Reading a Toprim Surface Through an Antibody's Side Chains

The target is a Toprim domain-containing protein from Euryarchaeota; Toprim domains are best known from topoisomerases and primases. The binder is an antibody Fv, a heavy-chain and a light-chain variable domain, each numbered sequentially from its first residue.

Target: MSIKEDLENALDILNNLKEEEGIIIVEGQKDIESLVKIGIKNKIIAVSKRNIFEVIDSISEKEVIVLTDFDKKGTQLFRRYVTELQSSGKKAITIYYRDLKKYLKRYITQIEQIYPFLKRRDLIEDKSDIIW

Starting design, heavy-chain then light-chain: VH: QVQLTESGPGLVAPSQSLSITCTVSGFSLTDYYVHWVRQPPGKGLEWLVVISKKGKTGYNSALKSRLSISKDNSKSQVFLKMNSLQTDDTAMYYCARGRAMRYWGQGTTLTVSS VL: DIELTQSPATLSVTPGDSVSLSCRASQSINTFLHWYQQKSHESPRLLIKYASELESGIPSRFSGSGSGTDFTLSINSVETEDFGMYFCQQNRYLPFTFGGGTKLEIK

Predicted structure:
């Protein structure tokens, strides 16, 4: 699969994410900034350095989108949050992490890198609200 | 609460034009895509057209010459127009919200008959 | 245009049976494939989005799988309220398209 195909697929995933209604959890503040610059309007919270049960207790939303980093540590954190969210009776939405990682992990490892990666390739404004 | 409600003329003669309105509530048309989809009696679903958050459009290839879509964000209305109606345009017409069509109206029936 | 081919056209089953419905795309649509249920005299209802994500409020006996060109909707232990039409739909490429549908009916 070429880098062009990977990027087209990633952009479509991000456009689908923009229509989700749930809260998004990410690791850090720079991840929030990247997603906001991409056009994500959901509430986004950063969870690094926080107790997982305290974080989950603070979430009133029923649907939670988990977007940790793509490296080994981020993958372990993803699995842990998914497990604990489900145990608390919340819907953990996992398809965006899995698909973004599938198409982007060869190029970047962190959610915060998505916006600058796409911007360097002039892909943000051309795709933000075109038909597809 | 998200709602979409279609309204239209019900019965039209062949060669005339269709104008149907989708009135939405519980969300802003500046935030979501809206589609029109039709279903002839006893048949499957046929996608017709989409209008984006910023008003860009995409059309069914076979029907493009006869279709137009527009919207009025301030009135929360999306408009479908179709020219040169024939009897095989008889169908239920739905509007639906989202890139994956999560929310649908109840539909409005169009009958094209002389 | 991307053609979605659903099979079988009709599936006759007894409540309690487990079934799989197929949707095949004429070219790769990645995971941008959605499943809808439509009962008589009702609007379509989104069941599964993006090939595998179950919509809120849809029973867990429904599941979806696939990517690329081959997609499956599975119903584990069919209930009487599940009978009706099932459509797949792609939104990867304009124009968007629906499959022809599979009718799930009581045997």
């Amino acid at each position: 699969m070429s880098i062009k195909e990977d990027l087209e697929n990633a952009l479509d995933i991000l456009n689908n994410l923009k229509e989700e209604e749930g809260i998004i959890i990410v690791e850090g503040q720079k991840d929030i900034e990247s997603l906001v610059k991409i056009g994500i309007k959901n509430k986004i919270i950063a969870v690094s350095k926080r107790n997982i049960f305290e974080v989950i207790d603070s979430i009133s939303e029923k649907e939670v989108i988990v977007l940790t980093d793509f490296d080994k540590k981020g993958t372990q954190l993803f699995r842990r949050y998914v497990t604990e969210l489900q145990s608390s009776g919340k819907k953990a939405i996992t398809i965006y992490y899995r698909d973004l990682k599938k198409y982007l992990k060869r190029y970047i490892t962190q959610i915060e890198q998505i916006y600058p990666f796409l911007k360097r390739r002039d892909l943000i404004e051309d795709k933000s609200d075109i038909i597809w | 609460q998200v709602q979409l409600t279609e309204s239209g003329p019900g019965l039209v003669a062949p060669s005339q034009s269709l104008s149907i309105t989708c009135t939405v509530s519980g969300f802003s048309l500046t935030d979501y895509y809206v589609h029109w989809v039709r279903q002839p009696p006893g048949k499957g679903l046929e996608w017709l057209v989409v209008i984006s958050k910023k008003g860009k459009t995409g059309y069914n290839s076979a029907l493009k010459s006869r279709l137009s879509i527009s919207k009025d964000n301030s009135k929360s209305q999306v408009f479908l127009k179709m020219n040169s109606l024939q009897t095989d345009d008889t169908a239920m017409y739905y509007c639906a919200r989202g890139r994956a069509m999560r929310y649908w109206g109840q539909g409005t029936t169009l009958t094209v008959s002389s | 245009d991307i053609e979605l081919t659903q099979s079988p056209a009709t599936l006759s089953v007894t409540p309690g049976d487990s079934v799989s419905l197929s949707c095949r795309a004429s070219q790769s649509i990645n995971t941008f494939l959605h499943w809808y249920q439509q009962k008589s005299h009702e609007s379509p209802r989104l069941l599964i989005k993006y090939a595998s994500e179950l919509e809120s409020g849809i029973p867990s006996r429904f599941s979806g799988s696939g990517s690329g060109t081959d997609f499956t909707l599975s119903i584990n232990s069919v209930e009487t309220e599940d009978f009706g039409m099932y459509f797949c739909q792609q939104n990867r490429y304009l124009p968007f398209t629906f499959g022809g549908g599979t009718k799930l009916e009581i045997k």

The site has three parts. A helix and the loop after it offer acids and amides (N9, D12, N15, N16, E19, E20, E21). A strand edge offers K91, I93 and I95. The C-terminal tail offers D129, I130, I131 and W132. In the starting design, heavy-chain R99 reaches the helix and W132, heavy-chain S52 and K54 meet D129, and the light-chain covers N9, D12, the strand and W132. Below, residues carrying a chain label belong to the binder; the rest belong to the target. Everything here, poses and verdicts alike, is computed by a model, not measured in an assay.

Following heavy-chain R99→F + light-chain F32→R, how does the candidate compare with the incumbent in its predicted binding to the target? It is predicted to bind far worse, so the incumbent stays. Heavy-chain R99, in CDR-H3, packs on N15, E19 and W132 and hydrogen-bonds to N16, while its backbone bonds to E19. Light-chain F32, in CDR-L1, packs on D12 and I13. With both mutations the model finds no pose it trusts. Phenylalanine keeps bulk but loses arginine's charge and hydrogen bonding, a probable cost beside E19, though the two mutations cannot be separated.

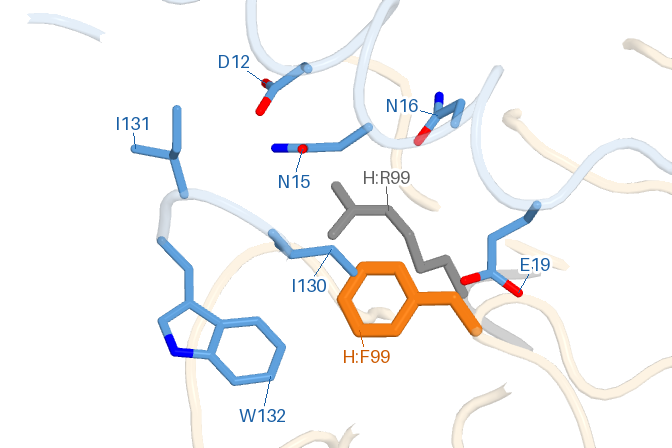
Heavy-chain R99→F near target residues D12, N15, N16, E19 and W132, with the old side chain gray, the new one orange and the target's residues blue. These views use one predicted model apiece and draw its polar contacts as dashes; some don't hold up in repeat predictions, and the text doesn't count them.

Should I expect heavy-chain G58→T to boost binding? No, a steep decline is predicted, and the incumbent is unchanged. G58 sits in CDR-H2 and has no steady contact with the target, so no lost interaction explains the result. The candidate simply has no reliable predicted pose. Threonine adds bulk where glycine has no side chain, which may disturb the loop, but that is only an inference.

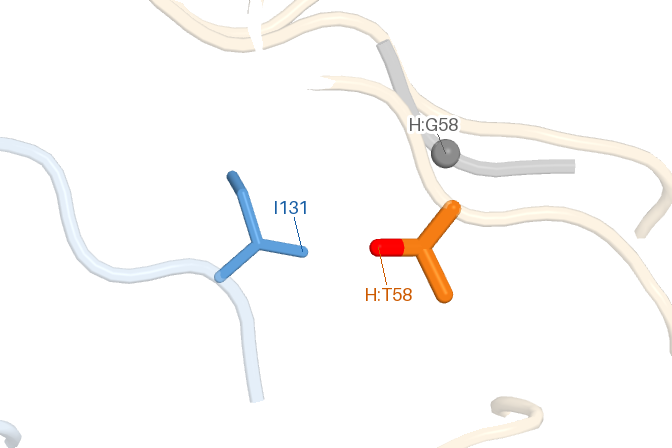
Heavy-chain G58→T, drawn with target residue I131.

Is it correct to say that the heavy-chain R99→K + light-chain E53→W candidate is predicted to outperform the incumbent? Incorrect; it is predicted to underperform badly and is set aside. Heavy-chain R99 has the helix and W132 contacts described above. Light-chain E53, in CDR-L2, forms a salt bridge with K91 and packs on I95. Neither replacement is placed with confidence. Lysine keeps the positive charge but has fewer hydrogen-bonding groups than arginine, and tryptophan gives up the charge that pairs with K91; either could contribute.

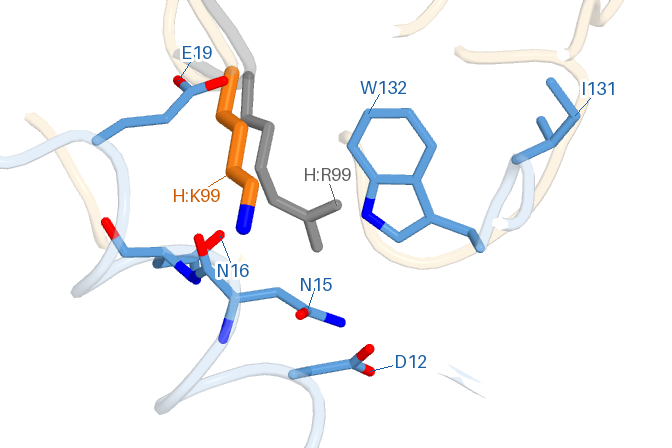
Heavy-chain R99→K, laid onto the earlier design's pose, near target residues D12, N15, N16, E19 and W132.

What is the predicted verdict on heavy-chain Y103→S + light-chain E53→Q? Favorable: stronger binding is expected, and this candidate becomes the incumbent. Heavy-chain Y103, in CDR-H3, only grazes E21, and S103 has no steady contact. Light-chain Q53 loses the salt bridge with K91 but packs on I93 and I95. Elsewhere, heavy-chain R102 switches its salt bridge from E21 to E20, light-chain S52 gains a hydrogen bond to R98, and the backbone of light-chain L54 loses its bond to K91. These gains and losses do not clearly explain the improvement, and neither mutation can claim it alone.

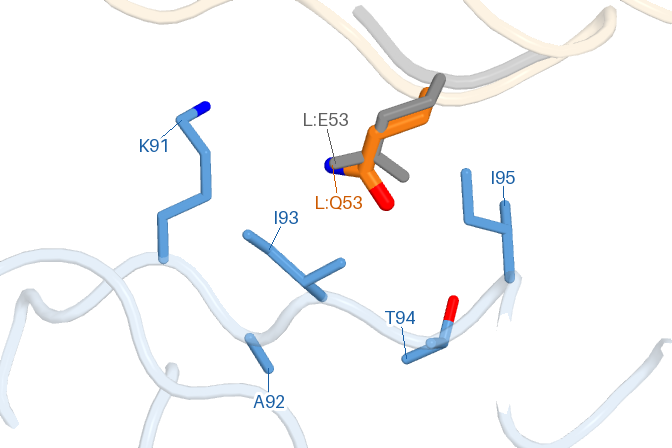
Light-chain E53→Q, drawn with target residues K91, I93, T94 and I95.

Following heavy-chain Y33→H + heavy-chain T57→H, how does the candidate compare with the incumbent in its predicted binding? Far worse, so the incumbent holds. Y33, in CDR-H1, packs on I131 and W132; T57, in CDR-H2, makes only slight contact with I131. With two histidines, the predicted complex loses its dependable pose. Histidine is smaller and more polar than tyrosine, so it probably suits this greasy pair less well, although T57→H may share the blame.

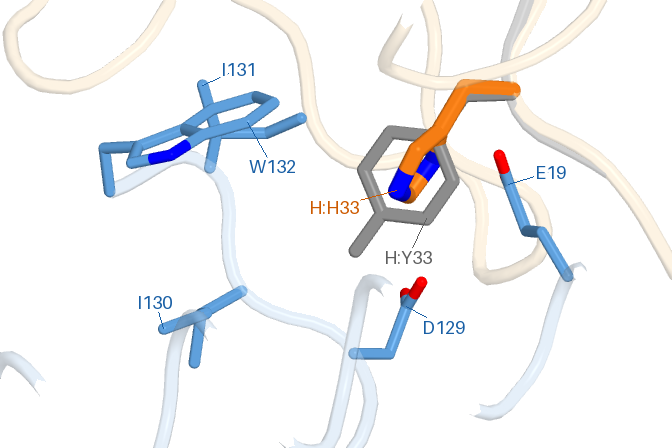
Heavy-chain Y33→H, laid onto the earlier design's pose, near target residues E19, D129, I130, I131 and W132.

Should I expect heavy-chain S52→A + heavy-chain R99→D to boost binding? No, expect a large predicted decline; nothing is carried forward. S52, in CDR-H2, hydrogen-bonds to D129 and packs on I131. In this incumbent R99 also forms a salt bridge with D12, on top of its contacts with N15, N16, E19 and W132. The model cannot place the double mutant confidently. Aspartate puts a negative charge where arginine faced D12 and E19, so repulsion is a likely factor, but alanine's missing hydroxyl may matter too.

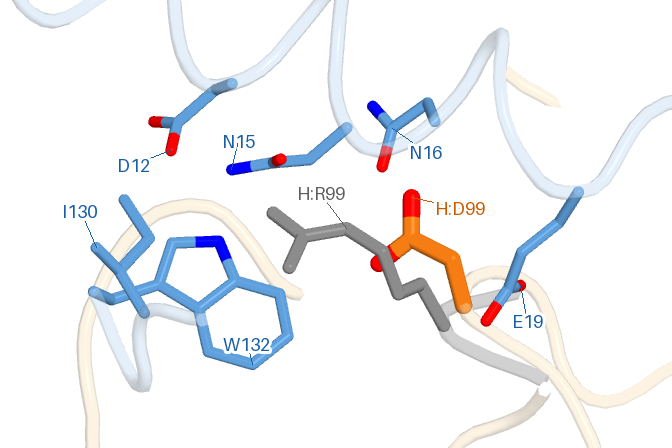
Heavy-chain R99→D, laid onto the earlier design's pose, near target residues D12, N15, N16, E19 and W132.

Is it correct to say that the heavy-chain S52→V candidate is predicted to outperform the incumbent? Incorrect; it falls far behind in the prediction, and the incumbent remains. This time S52 changes alone. Its hydrogen bond to D129 and its packing on I131 give way to a side chain with no trustworthy placement. Valine is larger than serine and cannot hydrogen-bond through its side chain, so it is plausibly a poor partner for an acid.

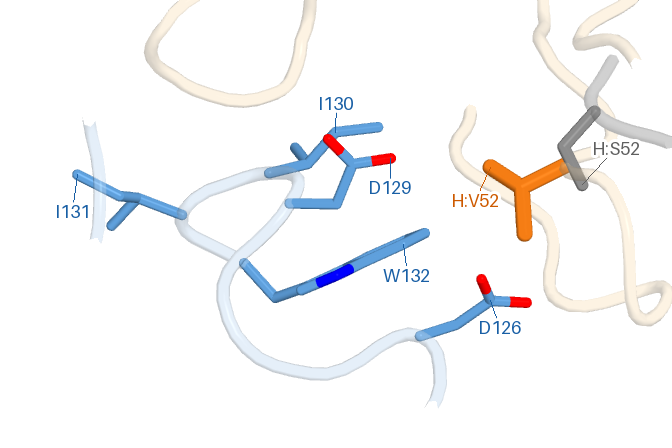
Heavy-chain S52→V, drawn with target residues D126, D129, I130, I131 and W132.

What is the predicted verdict on heavy-chain K54→D + light-chain N91→G? Unfavorable: much weaker binding is expected, and the incumbent is kept. Heavy-chain K54, in CDR-H2, packs on D129 and bonds to it through its backbone. Light-chain N91, in CDR-L3, bonds to W132, also through its backbone. No firm pose survives the pair. Aspartate at 54 would set one negative charge near another, a reasonable suspect, but the test does not isolate it.

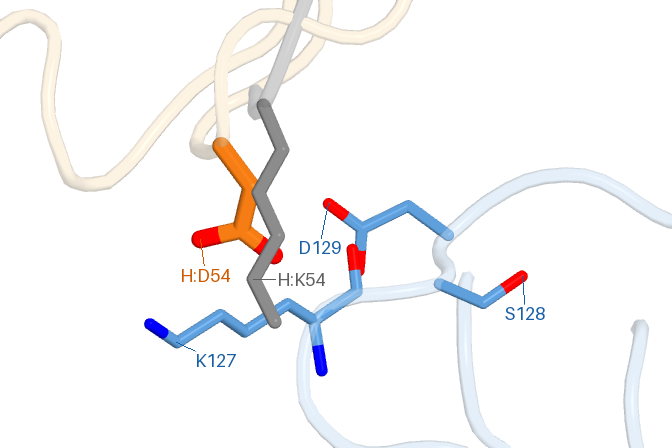
Heavy-chain K54→D, drawn with target residues K127, S128 and D129.

Following heavy-chain G98→A, how does the candidate compare with the incumbent in its predicted binding? It does far worse, and the incumbent stands. G98, in CDR-H3 beside R99, only brushes E19, so the contacts do not explain so large a drop. The new side chain is just a methyl group, yet the model loses confidence in the pose. Perhaps the loop has little room for extra bulk here.

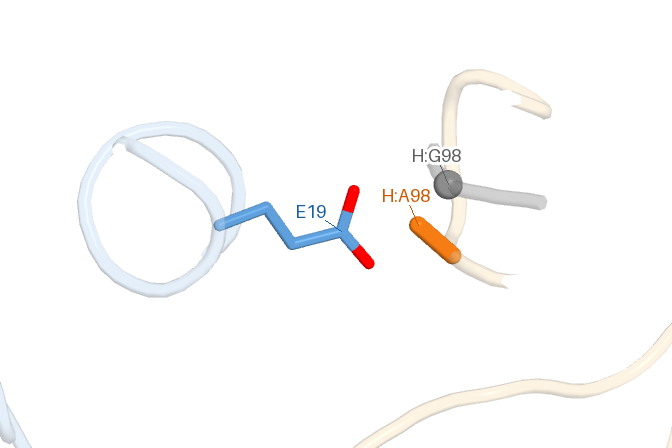
Heavy-chain G98→A, drawn with target residue E19.

Should I expect light-chain N91→D to boost binding? No, a sharp predicted decline follows, with no change of incumbent. N91 meets W132 through its backbone, an interaction that a new side chain need not remove, so the contact alone does not account for the loss of a confident pose. Aspartate does add a negative charge to a binder facing many acids, which may be unwelcome.

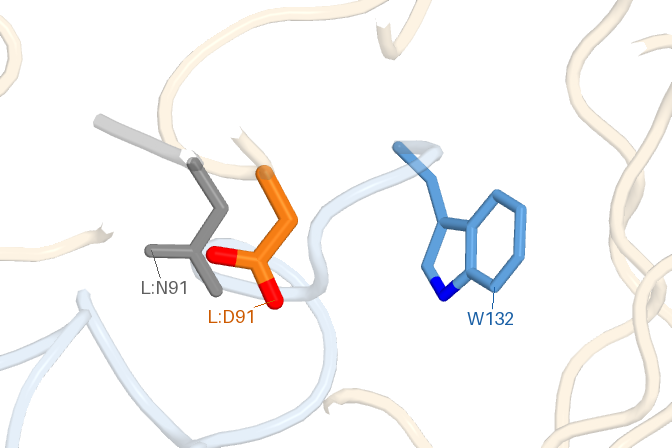
Light-chain N91→D, drawn with target residue W132.

Is it correct to say that the heavy-chain R99→I + light-chain F96→W candidate is predicted to outperform the incumbent? Incorrect; it is predicted to underperform by a wide margin, and it is dropped. Heavy-chain R99 holds its salt bridge with D12 and its contacts with N15, N16, E19 and W132. Light-chain F96, in CDR-L3, packs on W132. Neither new side chain gets a confident position. Isoleucine has no charge or hydrogen-bonding group for this polar helix, a likely cost, while the share due to tryptophan is unknown.

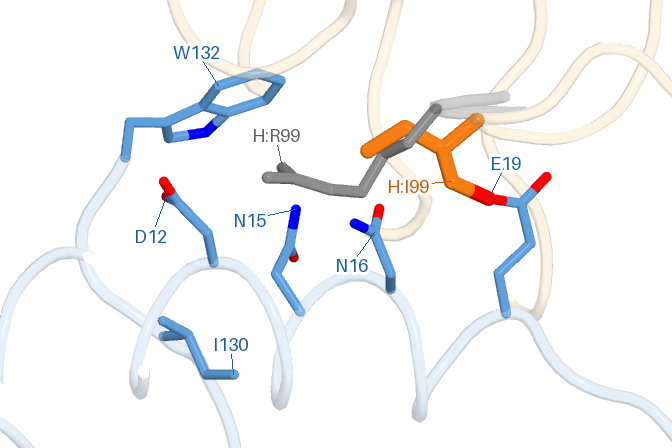
Heavy-chain R99→I, drawn with target residues D12, N15, N16, E19 and W132.

What is the predicted verdict on heavy-chain S52→T? Unfavorable: binding is expected to be much weaker, and the incumbent continues. S52 again starts with its hydrogen bond to D129 and its packing on I131, and the threonine version has no pose to rely on. Threonine keeps the hydroxyl, so losing that group cannot be the reason here. Its extra methyl may be too much for the space.

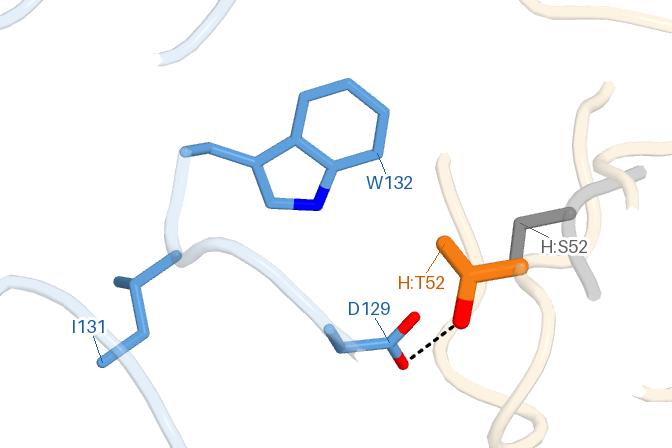
Heavy-chain S52→T, drawn with target residues D129, I131 and W132.

Following heavy-chain S52→G + light-chain S56→P, how does the candidate compare with the incumbent in its predicted binding? Far worse again, so neither mutation is kept. Heavy-chain S52 contacts D129 and I131; light-chain S56, in CDR-L2, hydrogen-bonds to E63. Both replacements lack a hydroxyl, so both polar links are probably lost, and the model reaches no secure pose. Which loss matters more cannot be told.

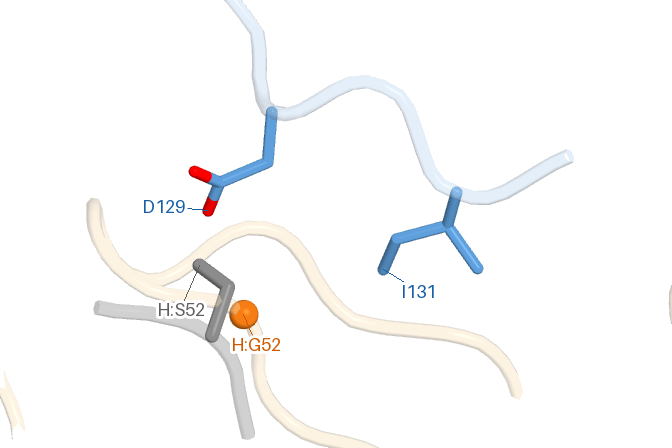
Heavy-chain S52→G, drawn with target residues D129 and I131.

Should I expect light-chain L54→S + light-chain N91→G to boost binding? Yes, a boost is predicted, and this candidate is the new incumbent. L54, in CDR-L2, lightly touches K91, whereas S54 hydrogen-bonds to it. G91 loses the backbone bond to W132 and keeps only a light touch. Elsewhere, heavy-chain K56 gains packing on I131, heavy-chain V50 loses its own, and heavy-chain R102 loses its salt bridge with E20. A polar serine plausibly suits K91 better than leucine does, but the mutations share the credit.

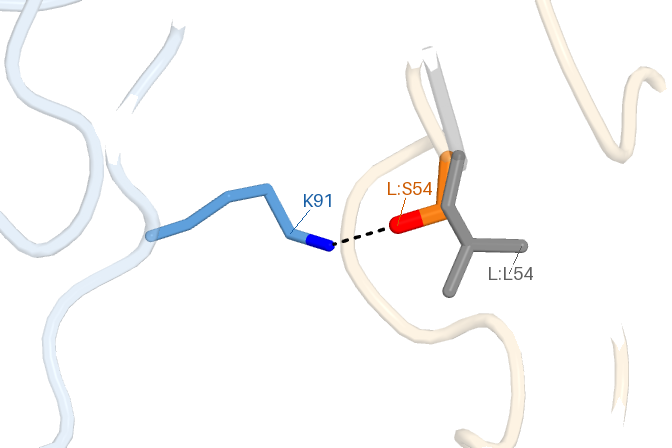
Light-chain L54→S, drawn with target residue K91.

Is it correct to say that the light-chain Q53→H + light-chain G91→I candidate is predicted to outperform the incumbent? Incorrect; it is predicted to fall far short, and the incumbent is retained. H53 still packs on I93 and I95 but loses Q53's hydrogen bond to the backbone of T94. I91 touches N16 and W132 only lightly. Heavy-chain R102 regains its salt bridge with E20, but light-chain N30, S52 and S54 lose their hydrogen bonds to N9, R98 and K91. The lost polar contacts fit the decline, without showing which mutation causes it.

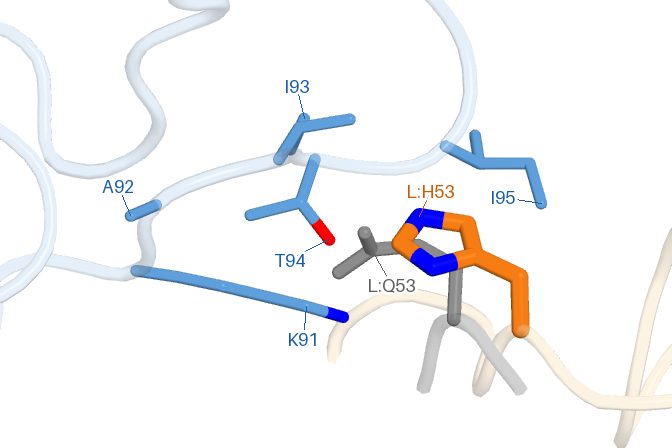
Light-chain Q53→H, drawn with target residues K91, I93, T94 and I95.

What is the predicted verdict on light-chain F32→N? Favorable: stronger binding is expected, and the candidate becomes the incumbent. F32 packs on D12 and I13; N32 hydrogen-bonds to D12 instead, and light-chain R92 now packs on D12 too. In exchange, heavy-chain K53 loses a backbone bond to D129, heavy-chain R99 its packing on N16, and light-chain Q53 its bond to the backbone of T94. An amide is probably a better match than a phenyl ring for a charged aspartate, and here the mutation stands alone.

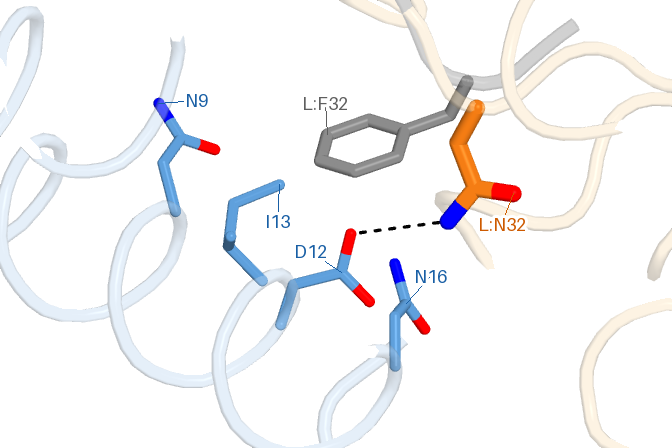
Light-chain F32→N, drawn with target residues N9, D12, I13 and N16.

That last incumbent is the best design overall, predicted to bind far better than the start. It carries heavy-chain Y103→S and light-chain F32→N, E53→Q, L54→S and N91→G.

Final design, heavy-chain then light-chain: VH: QVQLTESGPGLVAPSQSLSITCTVSGFSLTDYYVHWVRQPPGKGLEWLVVISKKGKTGYNSALKSRLSISKDNSKSQVFLKMNSLQTDDTAMYYCARGRAMRSWGQGTTLTVSS VL: DIELTQSPATLSVTPGDSVSLSCRASQSINTNLHWYQQKSHESPRLLIKYASQSESGIPSRFSGSGSGTDFTLSINSVETEDFGMYFCQQGRYLPFTFGGGTKLEIK

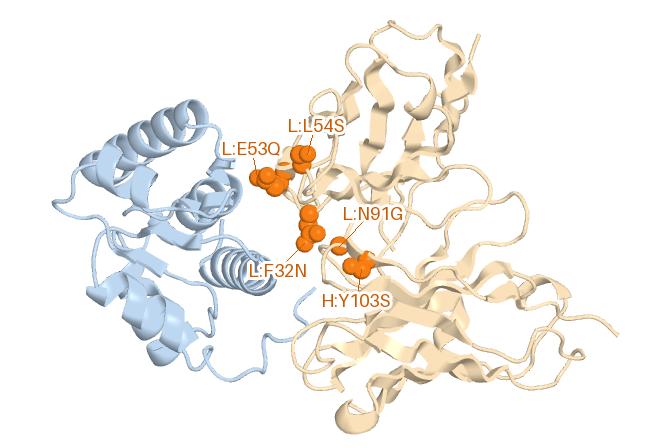
The whole final complex, with the target pale blue, the binder pale orange and the side chains that differ from the start shown as orange spheres.

What, then, does this target want from a binder? On the acidic helix, the predictions favor arginine at heavy-chain 99, which meets D12, N15, N16, E19 and W132. Phenylalanine, lysine, aspartate and isoleucine all fare far worse there, though always alongside a second mutation. Nearby, light-chain 32 favors asparagine over phenylalanine for D12; arginine fails there only in company with R99→F.

At the tail, heavy-chain 52 favors serine itself. Valine and threonine fail alone, alanine and glycine in pairs, which suggests that both a hydroxyl and small size matter beside D129. Heavy-chain K54 suits D126 and D129, and an acid there looks risky. Heavy-chain Y33 offers W132 an aromatic partner, and histidine looks inferior, though it was tried only with T57→H.

Along the strand, light-chain Q53 lies over I93 and I95, and S54 meets K91; tryptophan or histidine at 53 appears only in failing pairs. Light-chain 91 tolerates glycine in one pairing but not in another, while aspartate alone is strongly disfavored. Finally, the predictions favor leaving heavy-chain G58 and G98 as glycine, even though neither does much at the interface.